# Fitting a nanobody to an HxlR-type protein

The surface covered here is a group of β-strands, with adjoining loops and helices, on an HTH hxlR-type domain-containing protein from Methanobacteriaceae. The binder is a nanobody that meets it with all three CDR loops and part of its framework.

Target sequence: MTLNPRKLEYYERKYERNPVEEAVKYLSNKWTLHILRDLFLGKCRFNEFNANRKSLDNKSLSRCLKTMENNGLIYKVIDENDSRNTQYFLTDKGRSFNRVFYELLLFAIENDEDNEFYSDYEKDELKEMYKEILEIA

Starting nanobody: QVQLQESGGGLVQPGGSLRLSCAASGSDGSLIIMGWYRQAPGKQRELVAAILEKGYAHYADSVKGRFTISRDNAKNTVYLQMNSLKPEDTAVYYCTAVPENSQVLYWGQGTQVTVSS

Folding the sequences together gives this model.
Amino acid sequence: MTLNPRKLEYYERKYERNPVEEAVKYLSNKWTLHILRDLFLGKCRFNEFNANRKSLDNKSLSRCLKTMENNGLIYKVIDENDSRNTQYFLTDKGRSFNRVFYELLLFAIENDEDNEFYSDYEKDELKEMYKEILEIA
Amino acid sequence: QVQLQESGGGLVQPGGSLRLSCAASGSDGSLIIMGWYRQAPGKQRELVAAILEKGYAHYADSVKGRFTISRDNAKNTVYLQMNSLKPEDTAVYYCTAVPENSQVLYWGQGTQVTVSS
Repeated sequence: MTLNPRKLEYYERKYERNPVEEAVKYLSNKWTLHILRDLFLGKCRFNEFNANRKSLDNKSLSRCLKTMENNGLIYKVIDENDSRNTQYFLTDKGRSFNRVFYELLLFAIENDEDNEFYSDYEKDELKEMYKEILEIA
Repeated sequence: QVQLQESGGGLVQPGGSLRLSCAASGSDGSLIIMGWYRQAPGKQRELVAAILEKGYAHYADSVKGRFTISRDNAKNTVYLQMNSLKPEDTAVYYCTAVPENSQVLYWGQGTQVTVSS
């Protein structure tokens, strides 16, 4: 298929939207990717998401979780008898971020120039670990 | 109103296996999450495993590799296969379910699992 740039402009004018920009709204909170990773790792409780994260205070975490819930990325599961038992799980929409998350990882390690942070071996290991965590075939 | 009925609990020796089942009735729509909690004497209830409608499963760290959760959506039934049981697994096991629209946990009555030599 040959790309026709004028057809792309036509779709953007016709619908008054850019589909990639619309998708970016799901990442508007800077903590969203950190929380998504934790959810893929099987964490589900509020205090698990802010463990070992000095700059993520409770107010910021609450806002991020609320935004993610409002955007349909997570279920908030309420135990009416014990509020400490509130849990969070990925929706089908939220889980569909698995490949987006993986491509962000690939971008990061491909641009770790001169292996500033990771050796070539460690980069390969990260790819395989994240394939398993994100359930990518 | 979702009603949950557990079965399959009992007494087993360390290293043994049990399979818990839980049937749900009374739901007007899909159950987005079904799962199992447990409560040992003197302890808080803890999540053991949960499974989403499409089969994605979550496990507590203490049971990973030993327990397998599964569900049969046609029967609205969730299962917990418990292998390599330890005395620390002794607890009352509660079935749970979450309807799509309310997102509130419903609870079964519980079934006792005892792991003792």

All structures and outcomes come from computation, not from experiment. Numbering is sequential along each chain rather than following an antibody scheme. Every swap is made in the binder, and each trial is compared with the parent, the best design up to that point.

## The target's strands and neighbouring helices

Problem 1. In CDR3, L105 rests against the target's V77 and D79, and its backbone hydrogen-bonds to that of target I78. What happens to binding when the binder carries L105Q?

Solution. Predicted binding deteriorates. The variant cannot be placed reliably, so its contacts are unknown. A polar amide is probably a poor partner for the target's nonpolar V77.

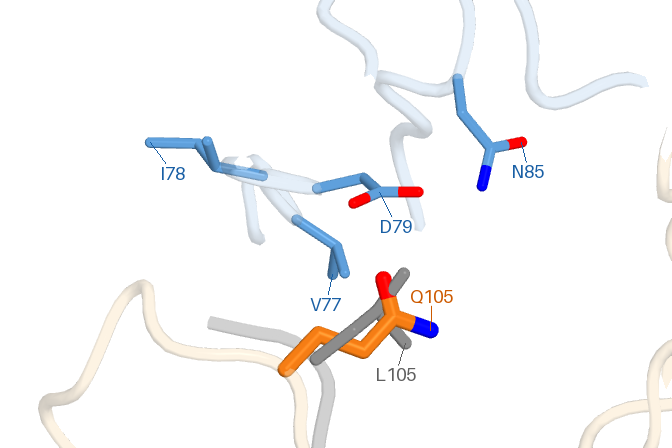
L105Q overlaid on the parent's pose near target V77, I78 and D79, with the old side chain gray, the new one orange and target residues blue. Here and below, any dashes link polar atoms that lie close in one sampled model; a bond that most other predictions lack is treated as absent in the text.

Problem 2. I33, in CDR1, lies against the target's F89 ring. Which direction does binding move with I33R?

Solution. Downward, by prediction, and no dependable binding geometry emerges. The long, charged arginine may fit badly where a compact hydrophobic group sat.

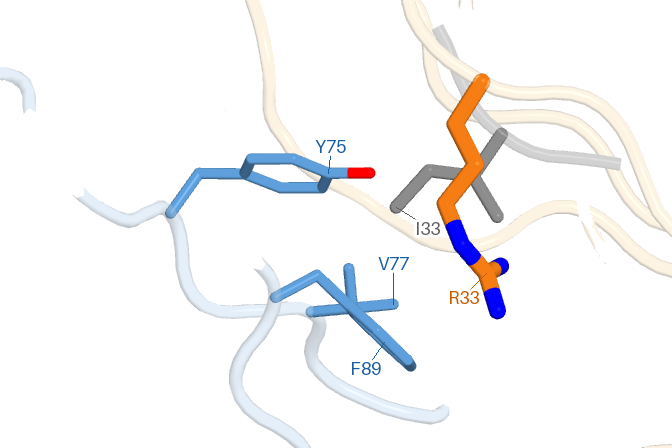
I33R with target Y75, V77 and F89.

Problem 3. L105 still touches target V77 and D79 and pairs its backbone with I78. If L105P is introduced, does binding go down?

Solution. Yes, it is expected to drop, and the complex is too uncertain to read. Proline lacks a backbone NH and restricts the chain's shape, which probably disrupts the strand pairing.

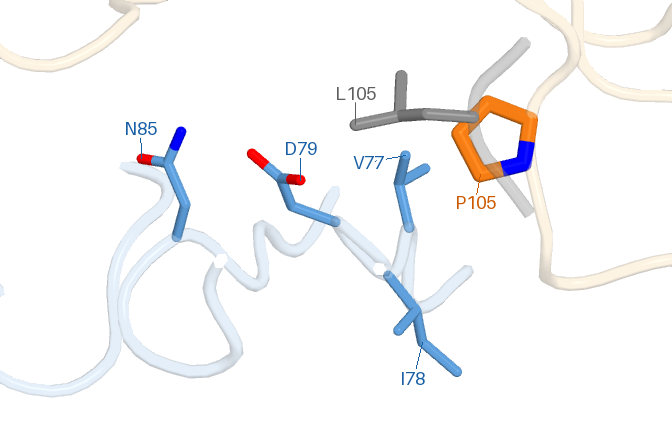
L105P with target V77, I78 and D79.

Problem 4. In CDR2, K54 forms a salt bridge with target D92, while Y56 leans on target R95 and E135. Is K54R+Y56L a gain-of-affinity change?

Solution. No, it reduces predicted affinity and leaves the binder's placement unresolved. Losing the broad tyrosine ring could matter, as could the bulkier arginine, but neither swap is tested alone.

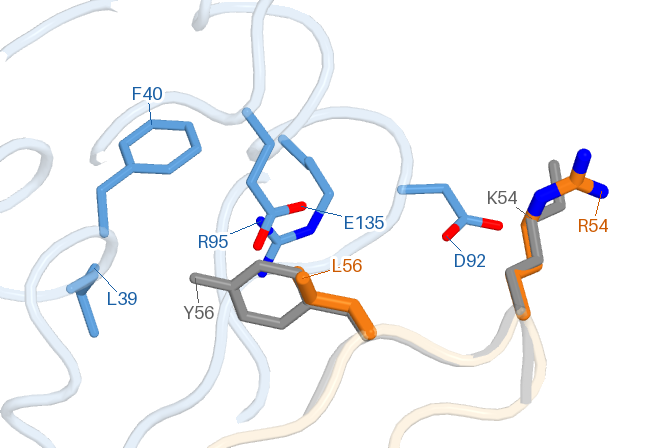
K54R+Y56L overlaid on the parent's pose near target D92, R95 and E135.

Problem 5. I33 remains in contact with target F89. Does the I33M variant bind less well than the parent?

Solution. Yes, less well in the prediction, which gives no trustworthy arrangement. Since both arginine and the nonpolar methionine lose here, isoleucine's short, branched shape probably matters as well as its hydrophobicity.

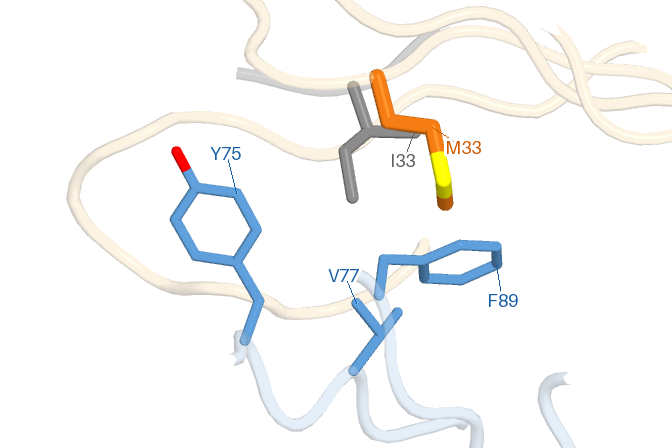
I33M with target Y75, V77 and F89.

Problem 6. L105 sits on target V77 and D79, backbone-bonded to I78. What happens to binding with L105M?

Solution. Predicted binding stays about level, so the parent is kept. M105 retains the target's V77 and the I78 bond but loses D79. Elsewhere, binder H58 gains target G42, and binder L47 leaves target Q87. Unlike glutamine or proline, methionine offers both a nonpolar side chain and an ordinary backbone, which probably suffices.

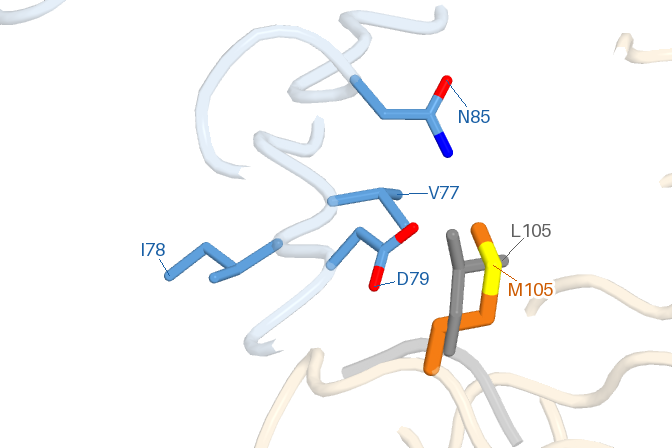
L105M with target V77, I78 and D79.

## Where CDR2 and CDR3 meet the target

Problem 7. K54 has its salt bridge to target D92, and Q103 in CDR3 shares a backbone hydrogen bond with target I78. Which direction does binding move with K54S+Q103R?

Solution. Upward, according to the model, and both swaps enter the parent. S54 hydrogen-bonds to target D92, while R103 keeps the I78 bond and adds contact with target Y75. Binder L52 also reaches Y75, and binder L47 loses target Q87. Arginine's long side chain may suit the aromatic surface, and a hydroxyl seems adequate beside D92, but the credit cannot be divided.

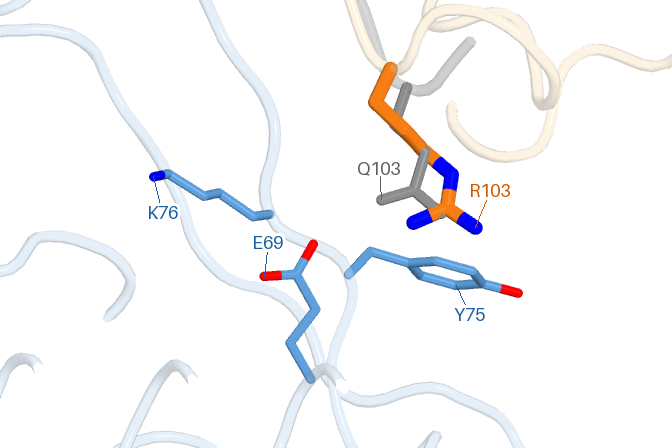
Q103R with target E69, Y75 and K76.

Problem 8. In the new parent, L105 still contacts target V77 and D79 and bonds to the I78 backbone. If L105M is introduced here, does binding go down?

Solution. No, computed binding goes up, and M105 is carried forward. It touches target V77 and F89, with backbone bonds to both I78 and E80. Binder L52 moves from target Y75 to D92, binder H58 meets target F40, and binder R45 forms a backbone hydrogen bond with the target's own R45. The same swap was neutral earlier, so its benefit seems to depend on the surrounding residues, perhaps through a resettling of the whole interface.

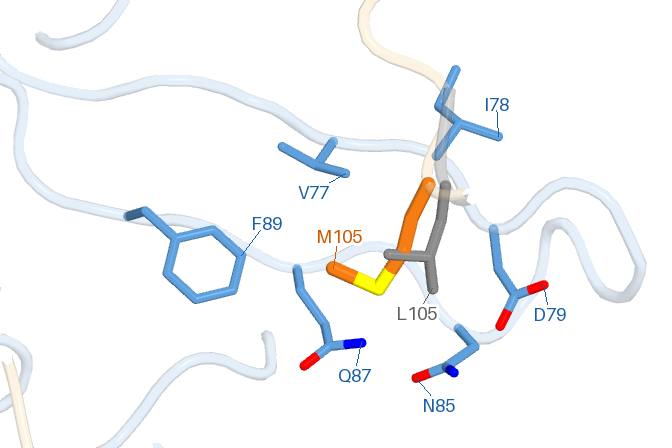
L105M with target V77, I78, D79 and F89.

Problem 9. V104, within the paired stretch of CDR3, touches target E80. Is V104H a gain-of-affinity swap?

Solution. No, predicted affinity falls steeply, and no credible complex is found. Valine's β-branched side chain favors an extended strand, and a larger, polar ring may disturb that shape or crowd the target.

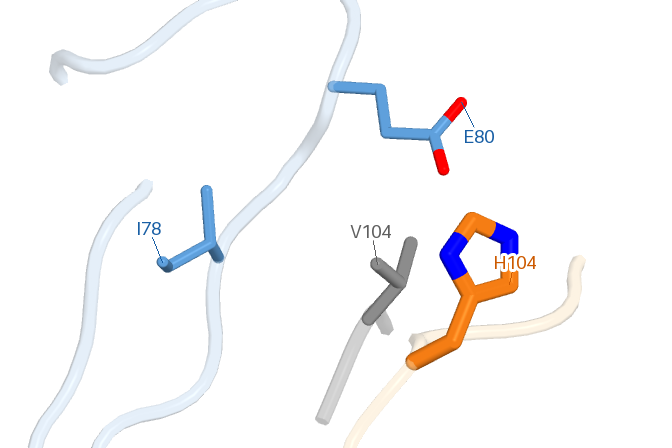
V104H with target I78 and E80.

Problem 10. H58, in CDR2, contacts target F40 and G42 and hydrogen-bonds to the G42 backbone. Does the H58T variant bind less well than the parent?

Solution. No, it is predicted to bind better, and T58 joins the parent. Threonine only grazes target L39, F40 and G42. Binder Y56 gains target L90 and binder W107 gains a backbone hydrogen bond with target E80, while the bond between the two R45 residues disappears. Local contacts do not explain the gain, though a smaller residue may let other parts seat better.

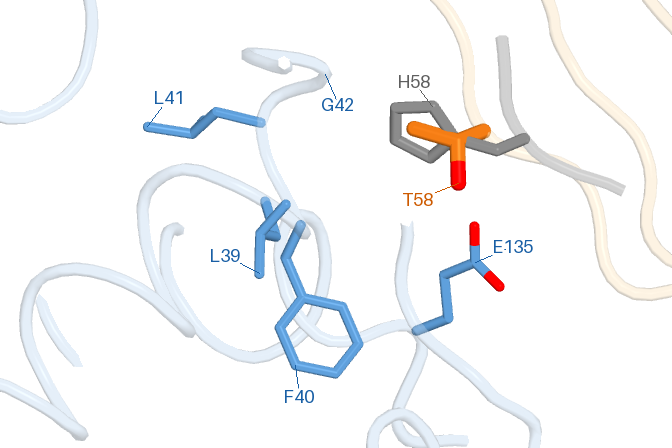
H58T with target L39, F40 and G42.

## The CDR3 strand and nearby loop positions

Problem 11. V104 lies against target E80. What happens to binding when the binder carries V104I?

Solution. Binding probably stays level in the model, and the parent stands. I104 makes the same contact. Isoleucine shares valine's nonpolar, β-branched character, which may be why it is tolerated where histidine is not.

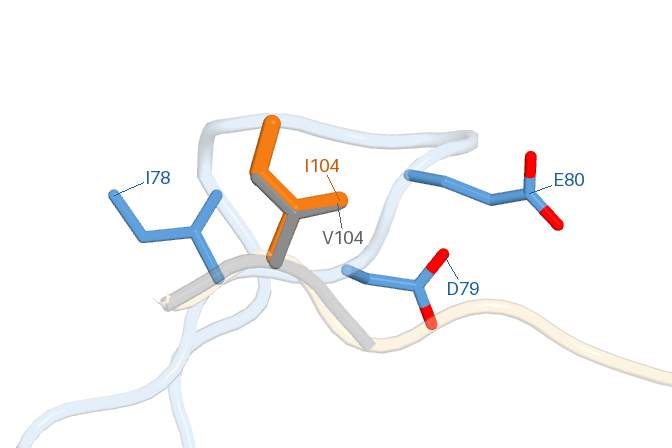
V104I with target I78, D79 and E80.

Problem 12. M105 touches target V77 and F89 and is backbone-bonded to I78 and E80. Which direction does binding move with M105L?

Solution. Nowhere; the prediction is about flat, and M105 stays. Leucine keeps the target's V77 and both backbone bonds. It loses target F89, which binder L47 picks up, perhaps in compensation. Methionine's advantage therefore appears in only one of the three backgrounds tried.

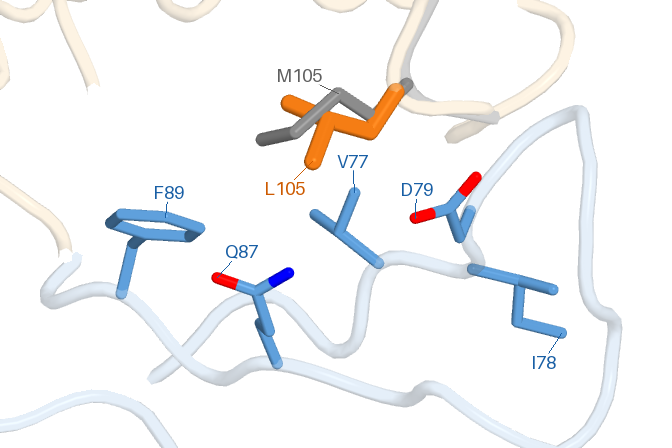
M105L with target V77, I78, D79 and F89.

Problem 13. S30, in CDR1, has no consistent contact with the target, and V104 touches target E80. If S30R+V104I is introduced, does binding go down?

Solution. No, modelled binding holds steady, and neither swap is adopted. I104 still meets target E80, while R30 finds no lasting partner, so its charge probably has little to act on.

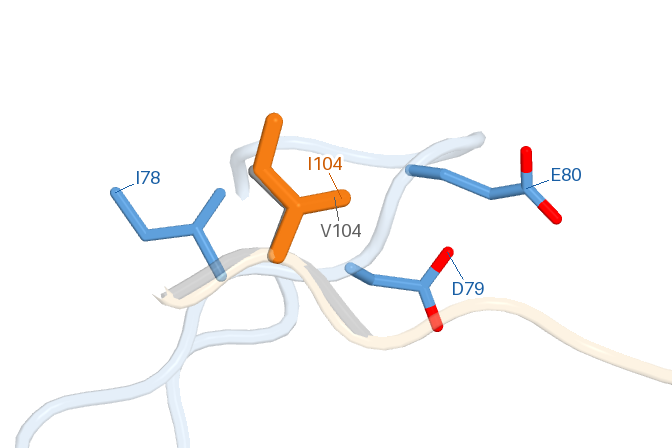
V104I, from S30R+V104I, with target I78, D79 and E80.

Problem 14. G29, also in CDR1, makes no regular target contact, and V104 rests on target E80. Is G29D+V104I a gain-of-affinity change?

Solution. No, predicted affinity is about the same, and the parent is retained. D29 stays unengaged and I104 keeps target E80, although binder Y56 loses target L90. This part of CDR1 seems to lie outside the working interface.

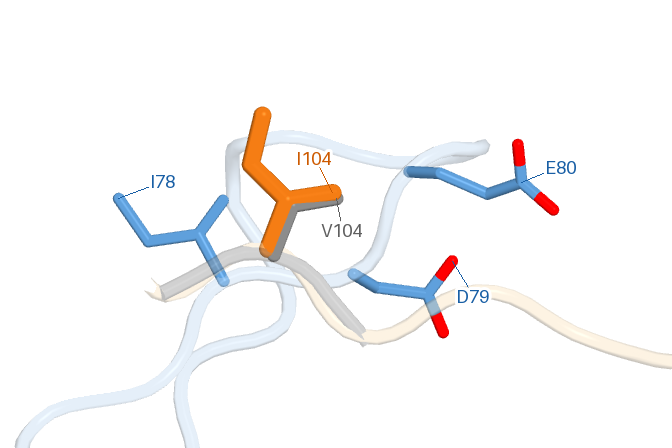
V104I, from G29D+V104I, with target I78, D79 and E80.

Problem 15. S102, in CDR3, does not consistently touch the target. Does the S102T variant bind less well than the parent?

Solution. No, it is expected to bind about as well, and S102 stays. T102 is similarly unengaged, so its extra methyl group probably has nothing to press against.

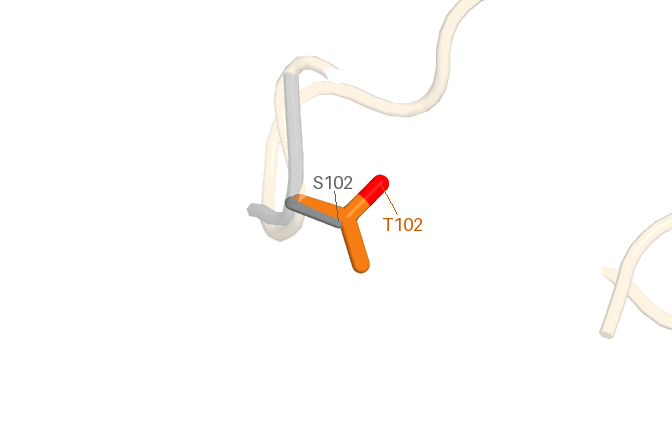
S102T, with no target residue close enough to be drawn.

## The whole interface

The best design carries K54S+H58T+Q103R+L105M. It is predicted to bind far better than the starting nanobody, though its modelled interface is only moderately certain.

Final nanobody: QVQLQESGGGLVQPGGSLRLSCAASGSDGSLIIMGWYRQAPGKQRELVAAILESGYATYADSVKGRFTISRDNAKNTVYLQMNSLKPEDTAVYYCTAVPENSRVMYWGQGTQVTVSS

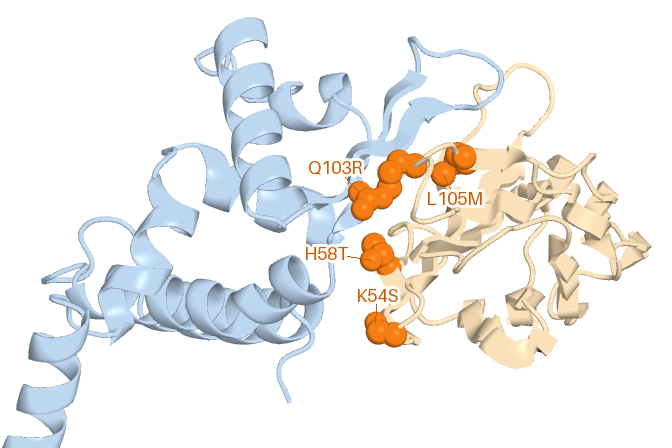
The final complex, with the target pale blue, the binder pale orange and side chains that differ from the start as orange spheres.

The predictions favor a CDR3 that pairs its backbone with the target's I78 and E80. Along that stretch, binder position 104 suits valine or isoleucine, and 105 suits methionine or leucine against target V77. Binder W107 adds contacts with target D79 and E80.

The target's Y75, V77 and F89 form a largely nonpolar patch, covered by binder I32, I33, A50, V98, R103 and M105. Of these, I33 is favored over both replacements tried. In CDR2, the favored design has serine at 54 hydrogen-bonding to target D92, a gain seen only together with R103. It also keeps Y56 against target L90 and R95, and prefers the small threonine to histidine at 58.

The predictions argue against glutamine or proline at binder position 105, arginine or methionine at 33, the K54R+Y56L pair, and especially histidine at 104. The swaps tried at 29, 30 and 102, away from the contact surface, bring no predicted benefit.